# Antibody side chains against a Eubacteriales inorganic diphosphatase

This site on an inorganic diphosphatase from Eubacteriales posed a mixed chemical problem: loops rich in histidine and proline lay alongside acidic side chains and aromatic rings. An antibody Fv had to accommodate both charged and nonpolar surfaces. All structures and binding outcomes here were computed, with nothing measured experimentally.

Target sequence: MKRSVTVIVDRPLGSTHPAHPGLVYPVNYGYVPGVIAADGEEQDAYILGSDEPVRQFTGVLAAVVYRRDDVEEKWVVVPVDADFTEAEIARLIDFQEQYFNSTVHLCGD

Starting design: VH: QVQLVESGGNVVQPGRSLRLSCTASGFTFSDHSMHWVRQAPDKGLEWVAIIDYKTGKKFYADSVKGRFTISRDNSKDTLYLQMNSLRAEDTAVYYCAKEAKGTGPHVAMDVWGQGTTVTVSS VL: DIQMTQSPSTLSASVGDRVTITCRASQSVKKALAWYQQKPGKAPKLLIYKASSLESGVPSRFSGSGSGTEFTLTISGLQPDDFATYYCQQSYDRITFGQGTKVEIK

Structure prediction before any mutation:
Amino acid sequence: MKRSVTVIVDRPLGSTHPAHPGLVYPVNYGYVPGVIAADGEEQDAYILGSDEPVRQFTGVLAAVVYRRDDVEEKWVVVPVDADFTEAEIARLIDFQEQYFNSTVHLCGD
Amino acid sequence: QVQLVESGGNVVQPGRSLRLSCTASGFTFSDHSMHWVRQAPDKGLEWVAIIDYKTGKKFYADSVKGRFTISRDNSKDTLYLQMNSLRAEDTAVYYCAKEAKGTGPHVAMDVWGQGTTVTVSS
Amino acid sequence: DIQMTQSPSTLSASVGDRVTITCRASQSVKKALAWYQQKPGKAPKLLIYKASSLESGVPSRFSGSGSGTEFTLTISGLQPDDFATYYCQQSYDRITFGQGTKVEIK
Repeated sequence: MKRSVTVIVDRPLGSTHPAHPGLVYPVNYGYVPGVIAADGEEQDAYILGSDEPVRQFTGVLAAVVYRRDDVEEKWVVVPVDADFTEAEIARLIDFQEQYFNSTVHLCGD
Repeated sequence: QVQLVESGGNVVQPGRSLRLSCTASGFTFSDHSMHWVRQAPDKGLEWVAIIDYKTGKKFYADSVKGRFTISRDNSKDTLYLQMNSLRAEDTAVYYCAKEAKGTGPHVAMDVWGQGTTVTVSS
Repeated sequence: DIQMTQSPSTLSASVGDRVTITCRASQSVKKALAWYQQKPGKAPKLLIYKASSLESGVPSRFSGSGSGTEFTLTISGLQPDDFATYYCQQSYDRITFGQGTKVEIK
């Protein structure tokens, strides 16, 4: 059984980053309260499989994004029972990950 | 050898227009978002505008929105700032700046020009 | 708008001193913070991005720390080249600079 995760959304699906006019979020993006990443901030997470902007999402940890040029990882959270391949995840997060040297690793059984 | 050179600064009366240029060399200009930042005499830095390298979308500081237009011509490796309806408070040194690659949503400006001076006085 | 407030406004120090400059945000900017150095008549120079990442070519005596609403720039072992004005800049919501901190020779 994959890890249950709650994400607080601070970049809703369809929103534009307020300092980056070309950065539109095609997915909900946020952070996991209480989980501290290597950079000392709460763990950032992409939400896939949700078609509407939300303020909060509870799902399962499906993948981890490792950035070779950054100390922090990003989580990928999906609905329970959703099934995503590495290639699908990579395509869906490329809007932001294209700026980094990153790889996607599927979690667990 | 990455370099940005601004030009077009001048002394003008309030209400007039001025166009600044910034010529880039030593890097692939079309791959980078670009900014204008200004500094009034003996004052701090004030961000003015951004143009996104990929989409061409633009944001402006509230103090200049509706009066200034940022644009670029990638075939000439040149950034522009069209400044209309100039006011005394627009008096400043204007810098163009290159956004650092690989910072994602965290904006940092890693290369700056030496600036061009705009003076708006009656 | 997110206001960025630096303290102190002016700081007198001697070569070899440890200098700390504070930048406070009116609301959380997470890690979206950069530090710049500017000498009179010169363009700003990037020192630190993402709150604590050292820009290439910047001496290791410069360090950044903090997140959320409070950030520090520290210069360990101040050198003659470090007398300048320092600015913080956030990019969490729009882009704003602090008002600057001038570091002067004592």

H: and L: mark the antibody's heavy and light chains, each numbered sequentially, and unprefixed residues belong to the target. Each round was compared with the best design so far.

## Alanine in place of L:Ser91

This CDR-L3 change was predicted to leave binding about the same and was not kept. Both side chains only grazed His17 and Ala19, suggesting that the hydroxyl contributed little.

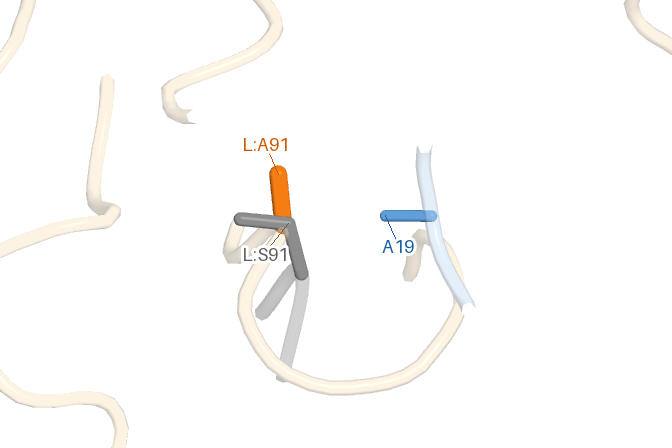
Alanine in place of L:Ser91 near Ala19, with the old side chain gray, the new one orange and target residues blue. Throughout, dashed lines are the polar contacts of just the one model drawn; only those that persist from model to model count as bonds in the text.

## Isoleucine in place of H:Asp52

Isoleucine in CDR-H2 was expected to hurt binding badly. Aspartate had rested against Gly22, whereas the variant could not be placed confidently. A branched hydrocarbon may have suited the exposed backbone there poorly.

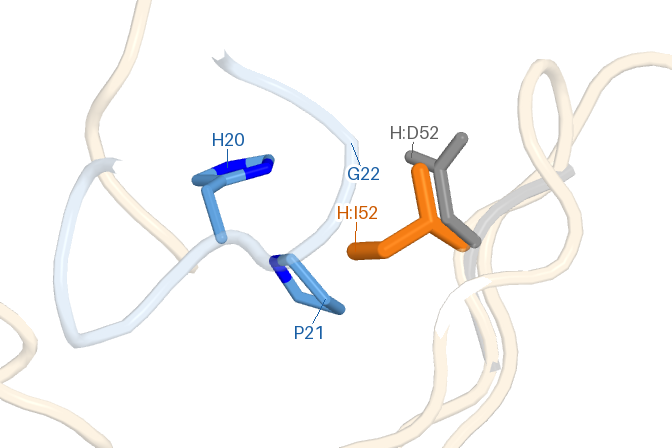
Isoleucine in place of H:Asp52, laid onto the earlier pose beside His20, Pro21 and Gly22.

## Valine in place of H:Pro105

Predicted binding held roughly steady with valine in CDR-H3, and proline stayed. Valine preserved the packing on His17 and Gln96, also touching Leu23 and making a backbone hydrogen bond to His20. Another compact nonpolar residue apparently served equally well.

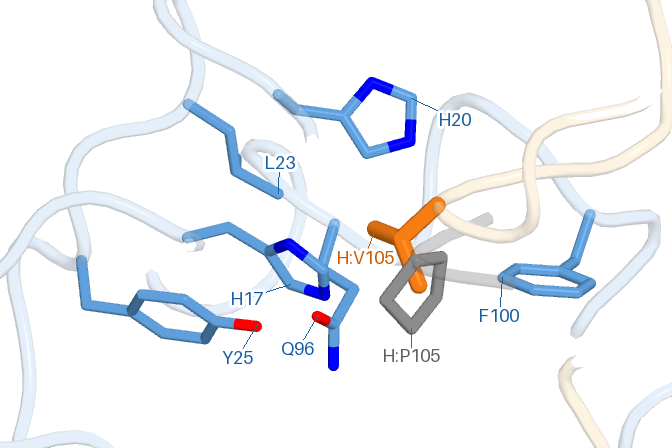
Valine in place of H:Pro105 among His17, His20, Leu23, Gln96 and Phe100.

## Valine in place of H:Phe59

This change was predicted to weaken binding. The CDR-H2 phenylalanine had covered Pro18, Ala19 and Pro21, but valine reached only Pro21. A broad ring probably matched this proline-rich surface better.

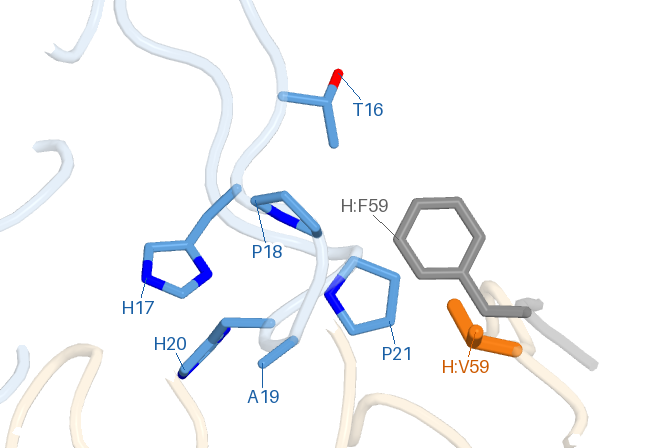
Valine in place of H:Phe59 beside the loop from Thr16 to Pro21.

## Valine in place of L:Arg94

Valine in CDR-L3 was predicted to strengthen binding and was carried forward. Arginine had skimmed Pro18 and Ala19, and valine merely brushed Pro18, while H:Phe59 traded packing on Ala19 for Thr16. These small shifts did not clearly explain the gain.

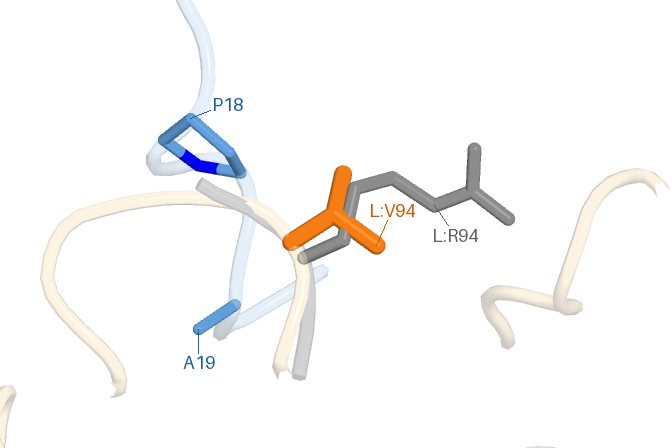
Valine in place of L:Arg94 near Pro18 and Ala19.

## Glutamine in place of H:Asp52

Glutamine was expected to weaken binding sharply. As with isoleucine, no reliable pose emerged to compare with aspartate's contact on Gly22. Polarity alone seemed insufficient, so aspartate's short reach, its charge or both may have mattered.

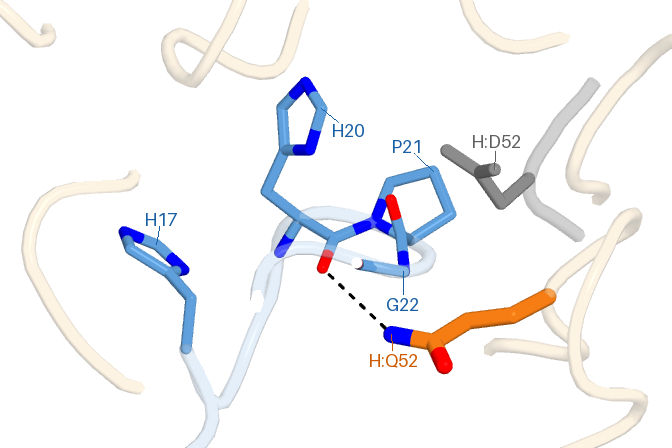
Glutamine in place of H:Asp52 near His17, His20, Pro21 and Gly22.

## Phenylalanine in place of L:Val94

A large loss of binding was predicted for phenylalanine. Valine's faint contact with Pro18 became a hydrogen bond between backbones, and H:Pro105 gained packing on Gln96. The contacts did not explain the loss, although both bulky residues tried here fared worse than valine.

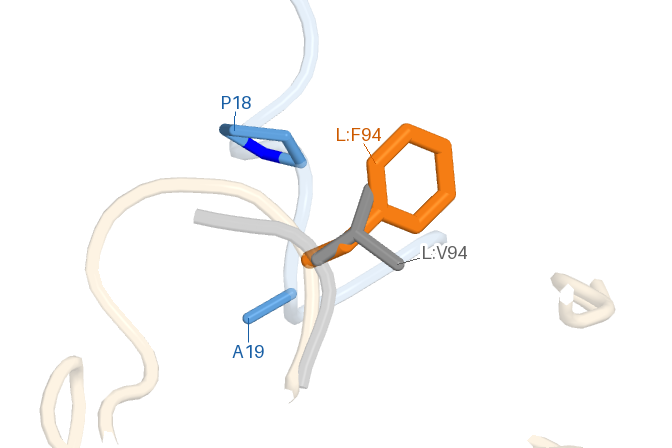
Phenylalanine in place of L:Val94 near Pro18 and Ala19.

## Isoleucine in place of L:Ser91

Isoleucine was predicted to weaken binding greatly. Serine had sat at the edge of His17 and Ala19, but the variant's placement was uncertain. Since alanine had been tolerated, lack of room was a plausible cause.

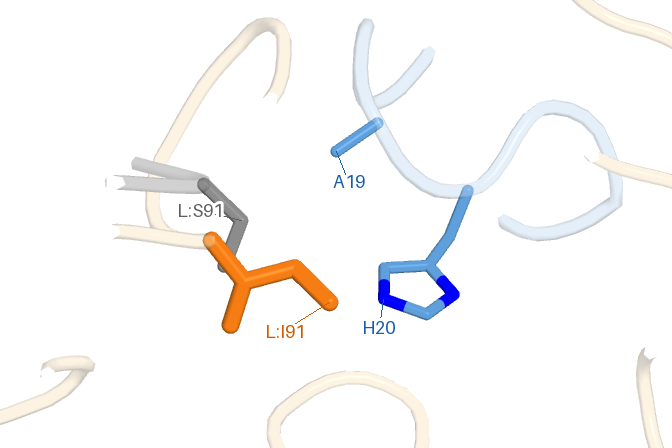
Isoleucine in place of L:Ser91 near Ala19 and His20.

## Serine in place of L:Lys50

Serine in CDR-L2 was expected to hurt binding. Lysine had formed a salt bridge with Asp70, while serine made no lasting target contact, presumably lacking both the reach and the charge.

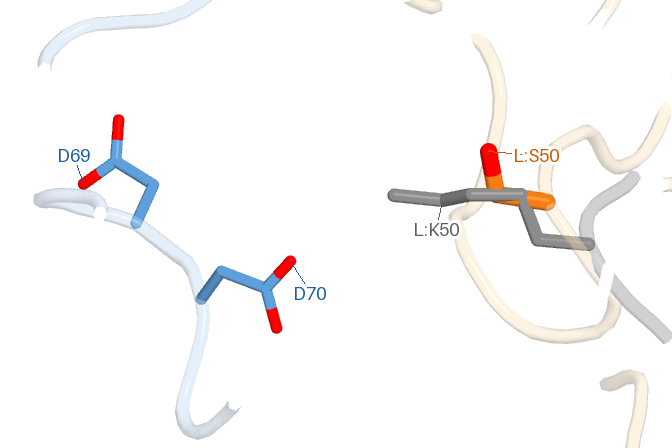
Serine in place of L:Lys50 near Asp69 and Asp70.

## Methionine in place of H:Glu99

This CDR-H3 change was expected to help binding and joined the best design so far. Glutamate, hydrogen-bonded to His20 at the start, by then scarcely reached it. Methionine packed against that histidine, suggesting that a flexible nonpolar chain suited the ring better.

Nearby, H:Gly104 took over from H:Pro105 in making a backbone hydrogen bond to His20. H:Pro105 gained one to His17 and packed on Gln96, while H:Lys57 lost its packing on Pro21.

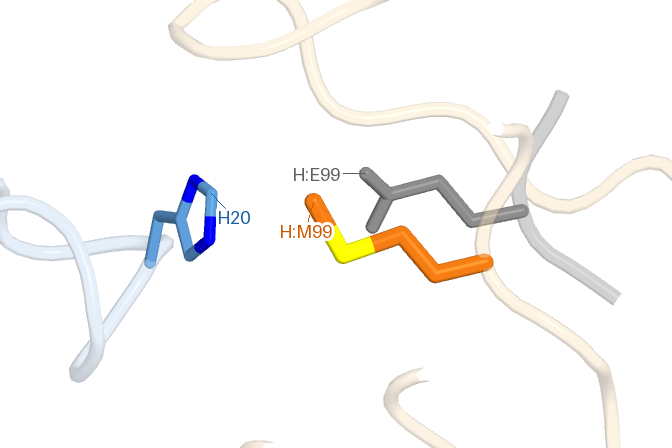
Methionine in place of H:Glu99 beside His20.

## Lysine in place of H:Pro105

Lysine was predicted to hurt binding severely. It kept the backbone bond to His17 and formed a salt bridge with Asp44, but gave up proline's packing on Leu23, Gln96 and Phe100. H:Gly104 also lost its bond to His20. Neither the charge pair nor new packing of L:Lys30 on Tyr31 appeared to compensate.

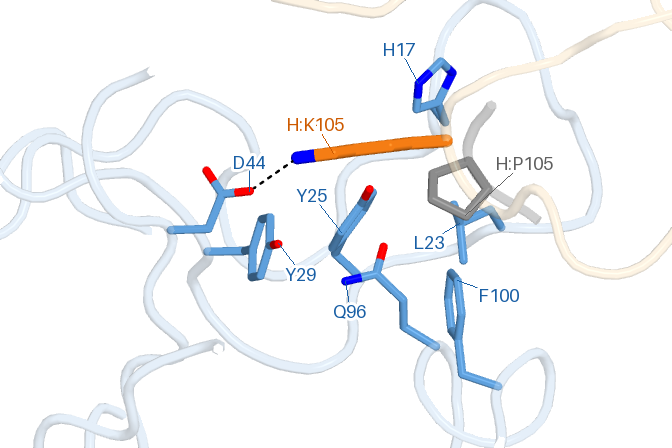
Lysine in place of H:Pro105 among His17, Leu23, Asp44, Gln96 and Phe100.

## Tyrosine in place of H:His106

Stronger binding was predicted with tyrosine in CDR-H3, and it was retained. Histidine had hardly touched Phe100, whereas tyrosine packed on it and hydrogen-bonded to Glu72. A ring tipped with a hydroxyl seemed to satisfy both neighbours, even though L:Tyr92 lost its packing on Arg11.

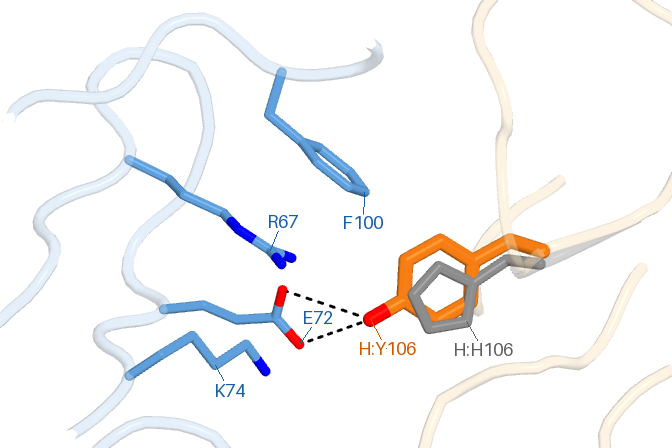
Tyrosine in place of H:His106 near Arg67, Glu72, Lys74 and Phe100.

## Alanine in place of L:Ser28

This CDR-L1 change made little predicted difference to binding and was set aside. Serine's hydrogen bond to Glu41 disappeared, as did that from the framework residue L:Ser67. A new salt bridge between L:Lys31 and Asp70 may have offset those losses.

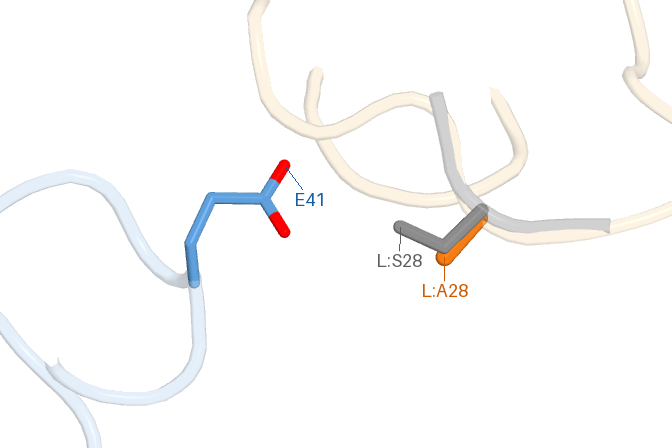
Alanine in place of L:Ser28 near Glu41.

## Serine in place of H:Pro105

Serine was expected to weaken binding. The backbone bond to His17 survived and L:Tyr92 regained packing on Arg11, but proline's contacts with Leu23, Gln96 and Phe100 vanished. Together with valine and lysine, this pointed to a need for compact nonpolar packing.

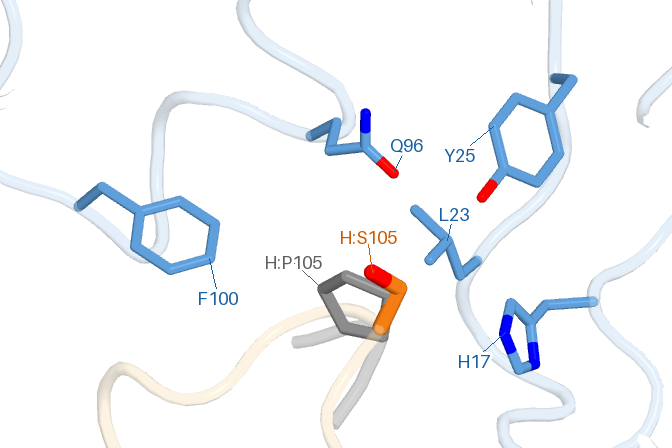
Serine in place of H:Pro105 among His17, Leu23, Gln96 and Phe100.

## Isoleucine in place of H:Tyr106

Predicted binding weakened with isoleucine. It lost tyrosine's contacts with Glu72 and Phe100 and only brushed His20. Among other shifts, H:Pro105 left Leu23 and moved its backbone bond from His17 to His20, and H:Val107 left Ala19. Hydrophobicity alone apparently could not replace tyrosine's ring and hydroxyl.

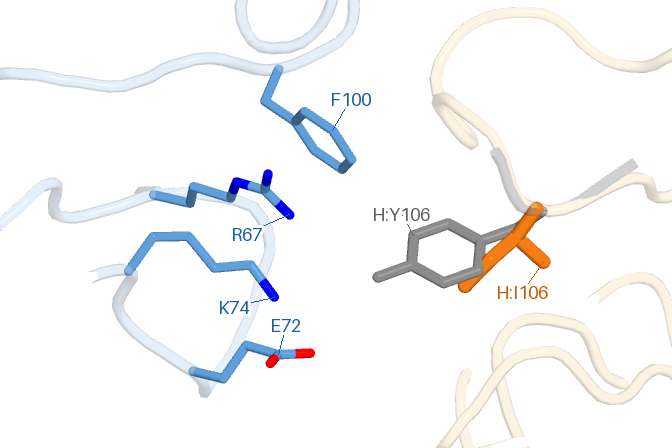
Isoleucine in place of H:Tyr106 near Arg67, Glu72, Lys74 and Phe100.

## Serine in place of L:Ala32

Serine in CDR-L1 was expected neither to help nor to hurt, so alanine remained. Neither residue engaged the target consistently, which probably explained the tolerance, although L:Lys30 picked up packing on Glu41.

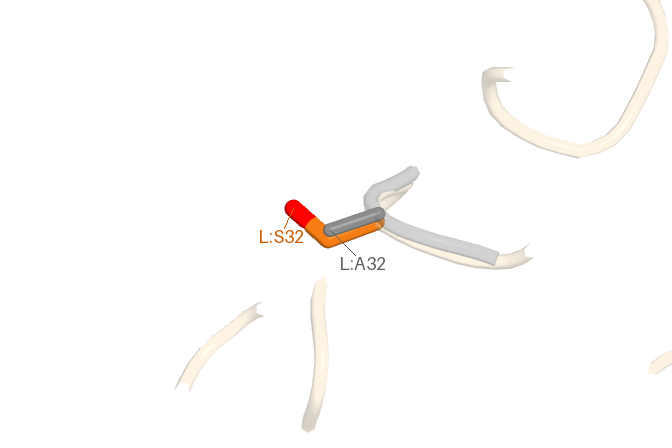
Serine in place of L:Ala32, with no target residue close enough to draw.

## Valine in place of H:Ile50

Binding was predicted to stay much the same with valine in CDR-H2, and the change was not adopted. Both residues packed on Pro21, so isoleucine's extra carbon seemed dispensable.

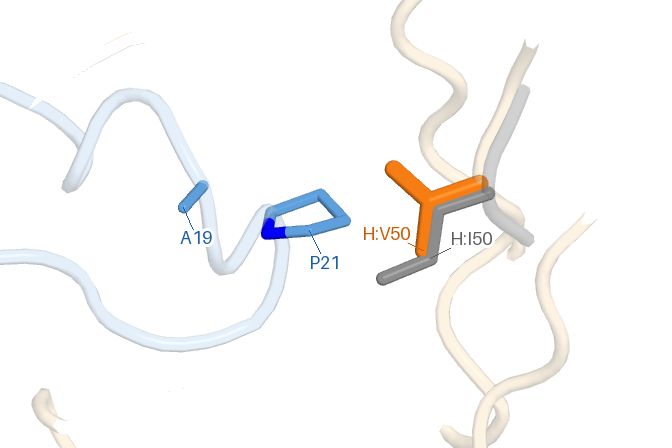
Valine in place of H:Ile50 near Ala19 and Pro21.

## Alanine in place of H:Gly104

Alanine in CDR-H3 was expected to hurt binding greatly. It packed on Tyr99 but lost glycine's backbone bond to His20, while H:Pro105 came off Leu23 and H:Tyr106 off Phe100. The loop may have needed a conformation or a close approach that only glycine allowed.

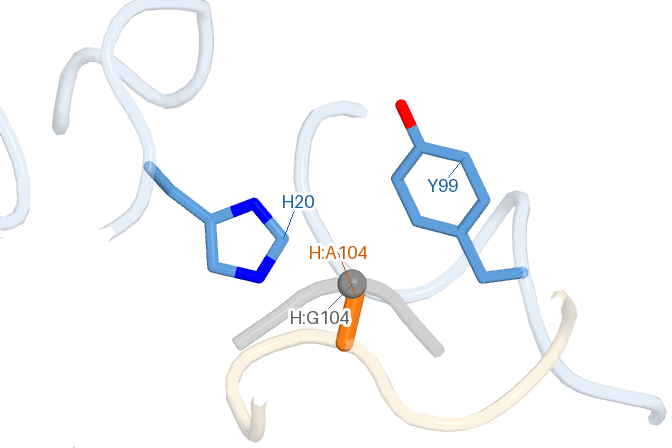
Alanine in place of H:Gly104 near His20 and Tyr99.

## The resulting design

The best design overall carried valine in place of L:Arg94, methionine in place of H:Glu99 and tyrosine in place of H:His106. It was predicted to bind far more strongly than the start, with a confidently modelled interface.

Final sequence: VH: QVQLVESGGNVVQPGRSLRLSCTASGFTFSDHSMHWVRQAPDKGLEWVAIIDYKTGKKFYADSVKGRFTISRDNSKDTLYLQMNSLRAEDTAVYYCAKMAKGTGPYVAMDVWGQGTTVTVSS VL: DIQMTQSPSTLSASVGDRVTITCRASQSVKKALAWYQQKPGKAPKLLIYKASSLESGVPSRFSGSGSGTEFTLTISGLQPDDFATYYCQQSYDVITFGQGTKVEIK

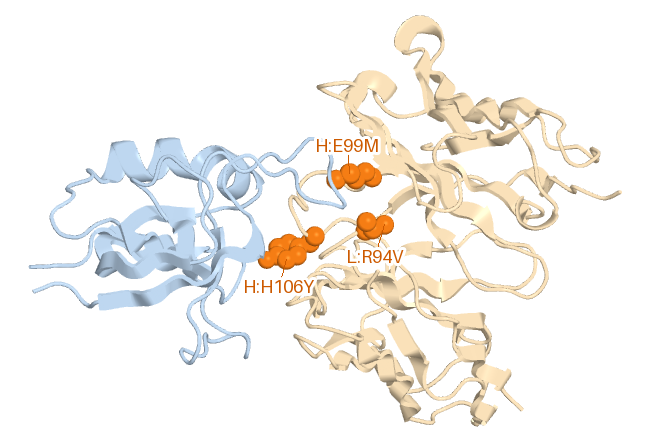
The whole complex, with the target pale blue, the binder pale orange and the side chains changed from the start as orange spheres.

## What this target wants from a binder

The predictions favored close coverage of the loop from Thr16 to Leu23: a broad ring at H:59 over the prolines, isoleucine or valine at H:50, aspartate at H:52 beside Gly22, and methionine at H:99 against His20. Further along CDR-H3, they favored glycine at H:104, a compact nonpolar residue at H:105, and tyrosine at H:106 to span Phe100 and Glu72.

On the light chain, they favored lysine at L:50 opposite Asp70, a small residue at L:91 and valine at L:94. L:Lys30 paired with Asp10 and Asp44, and L:Tyr92 bonded to Asp10 and Arg11, though neither position was varied.

The predictions argued against added bulk at L:91, L:94 or H:104, replacing H:Asp52, shrinking H:Phe59, and trading the packing at H:105 for a polar or charged side chain.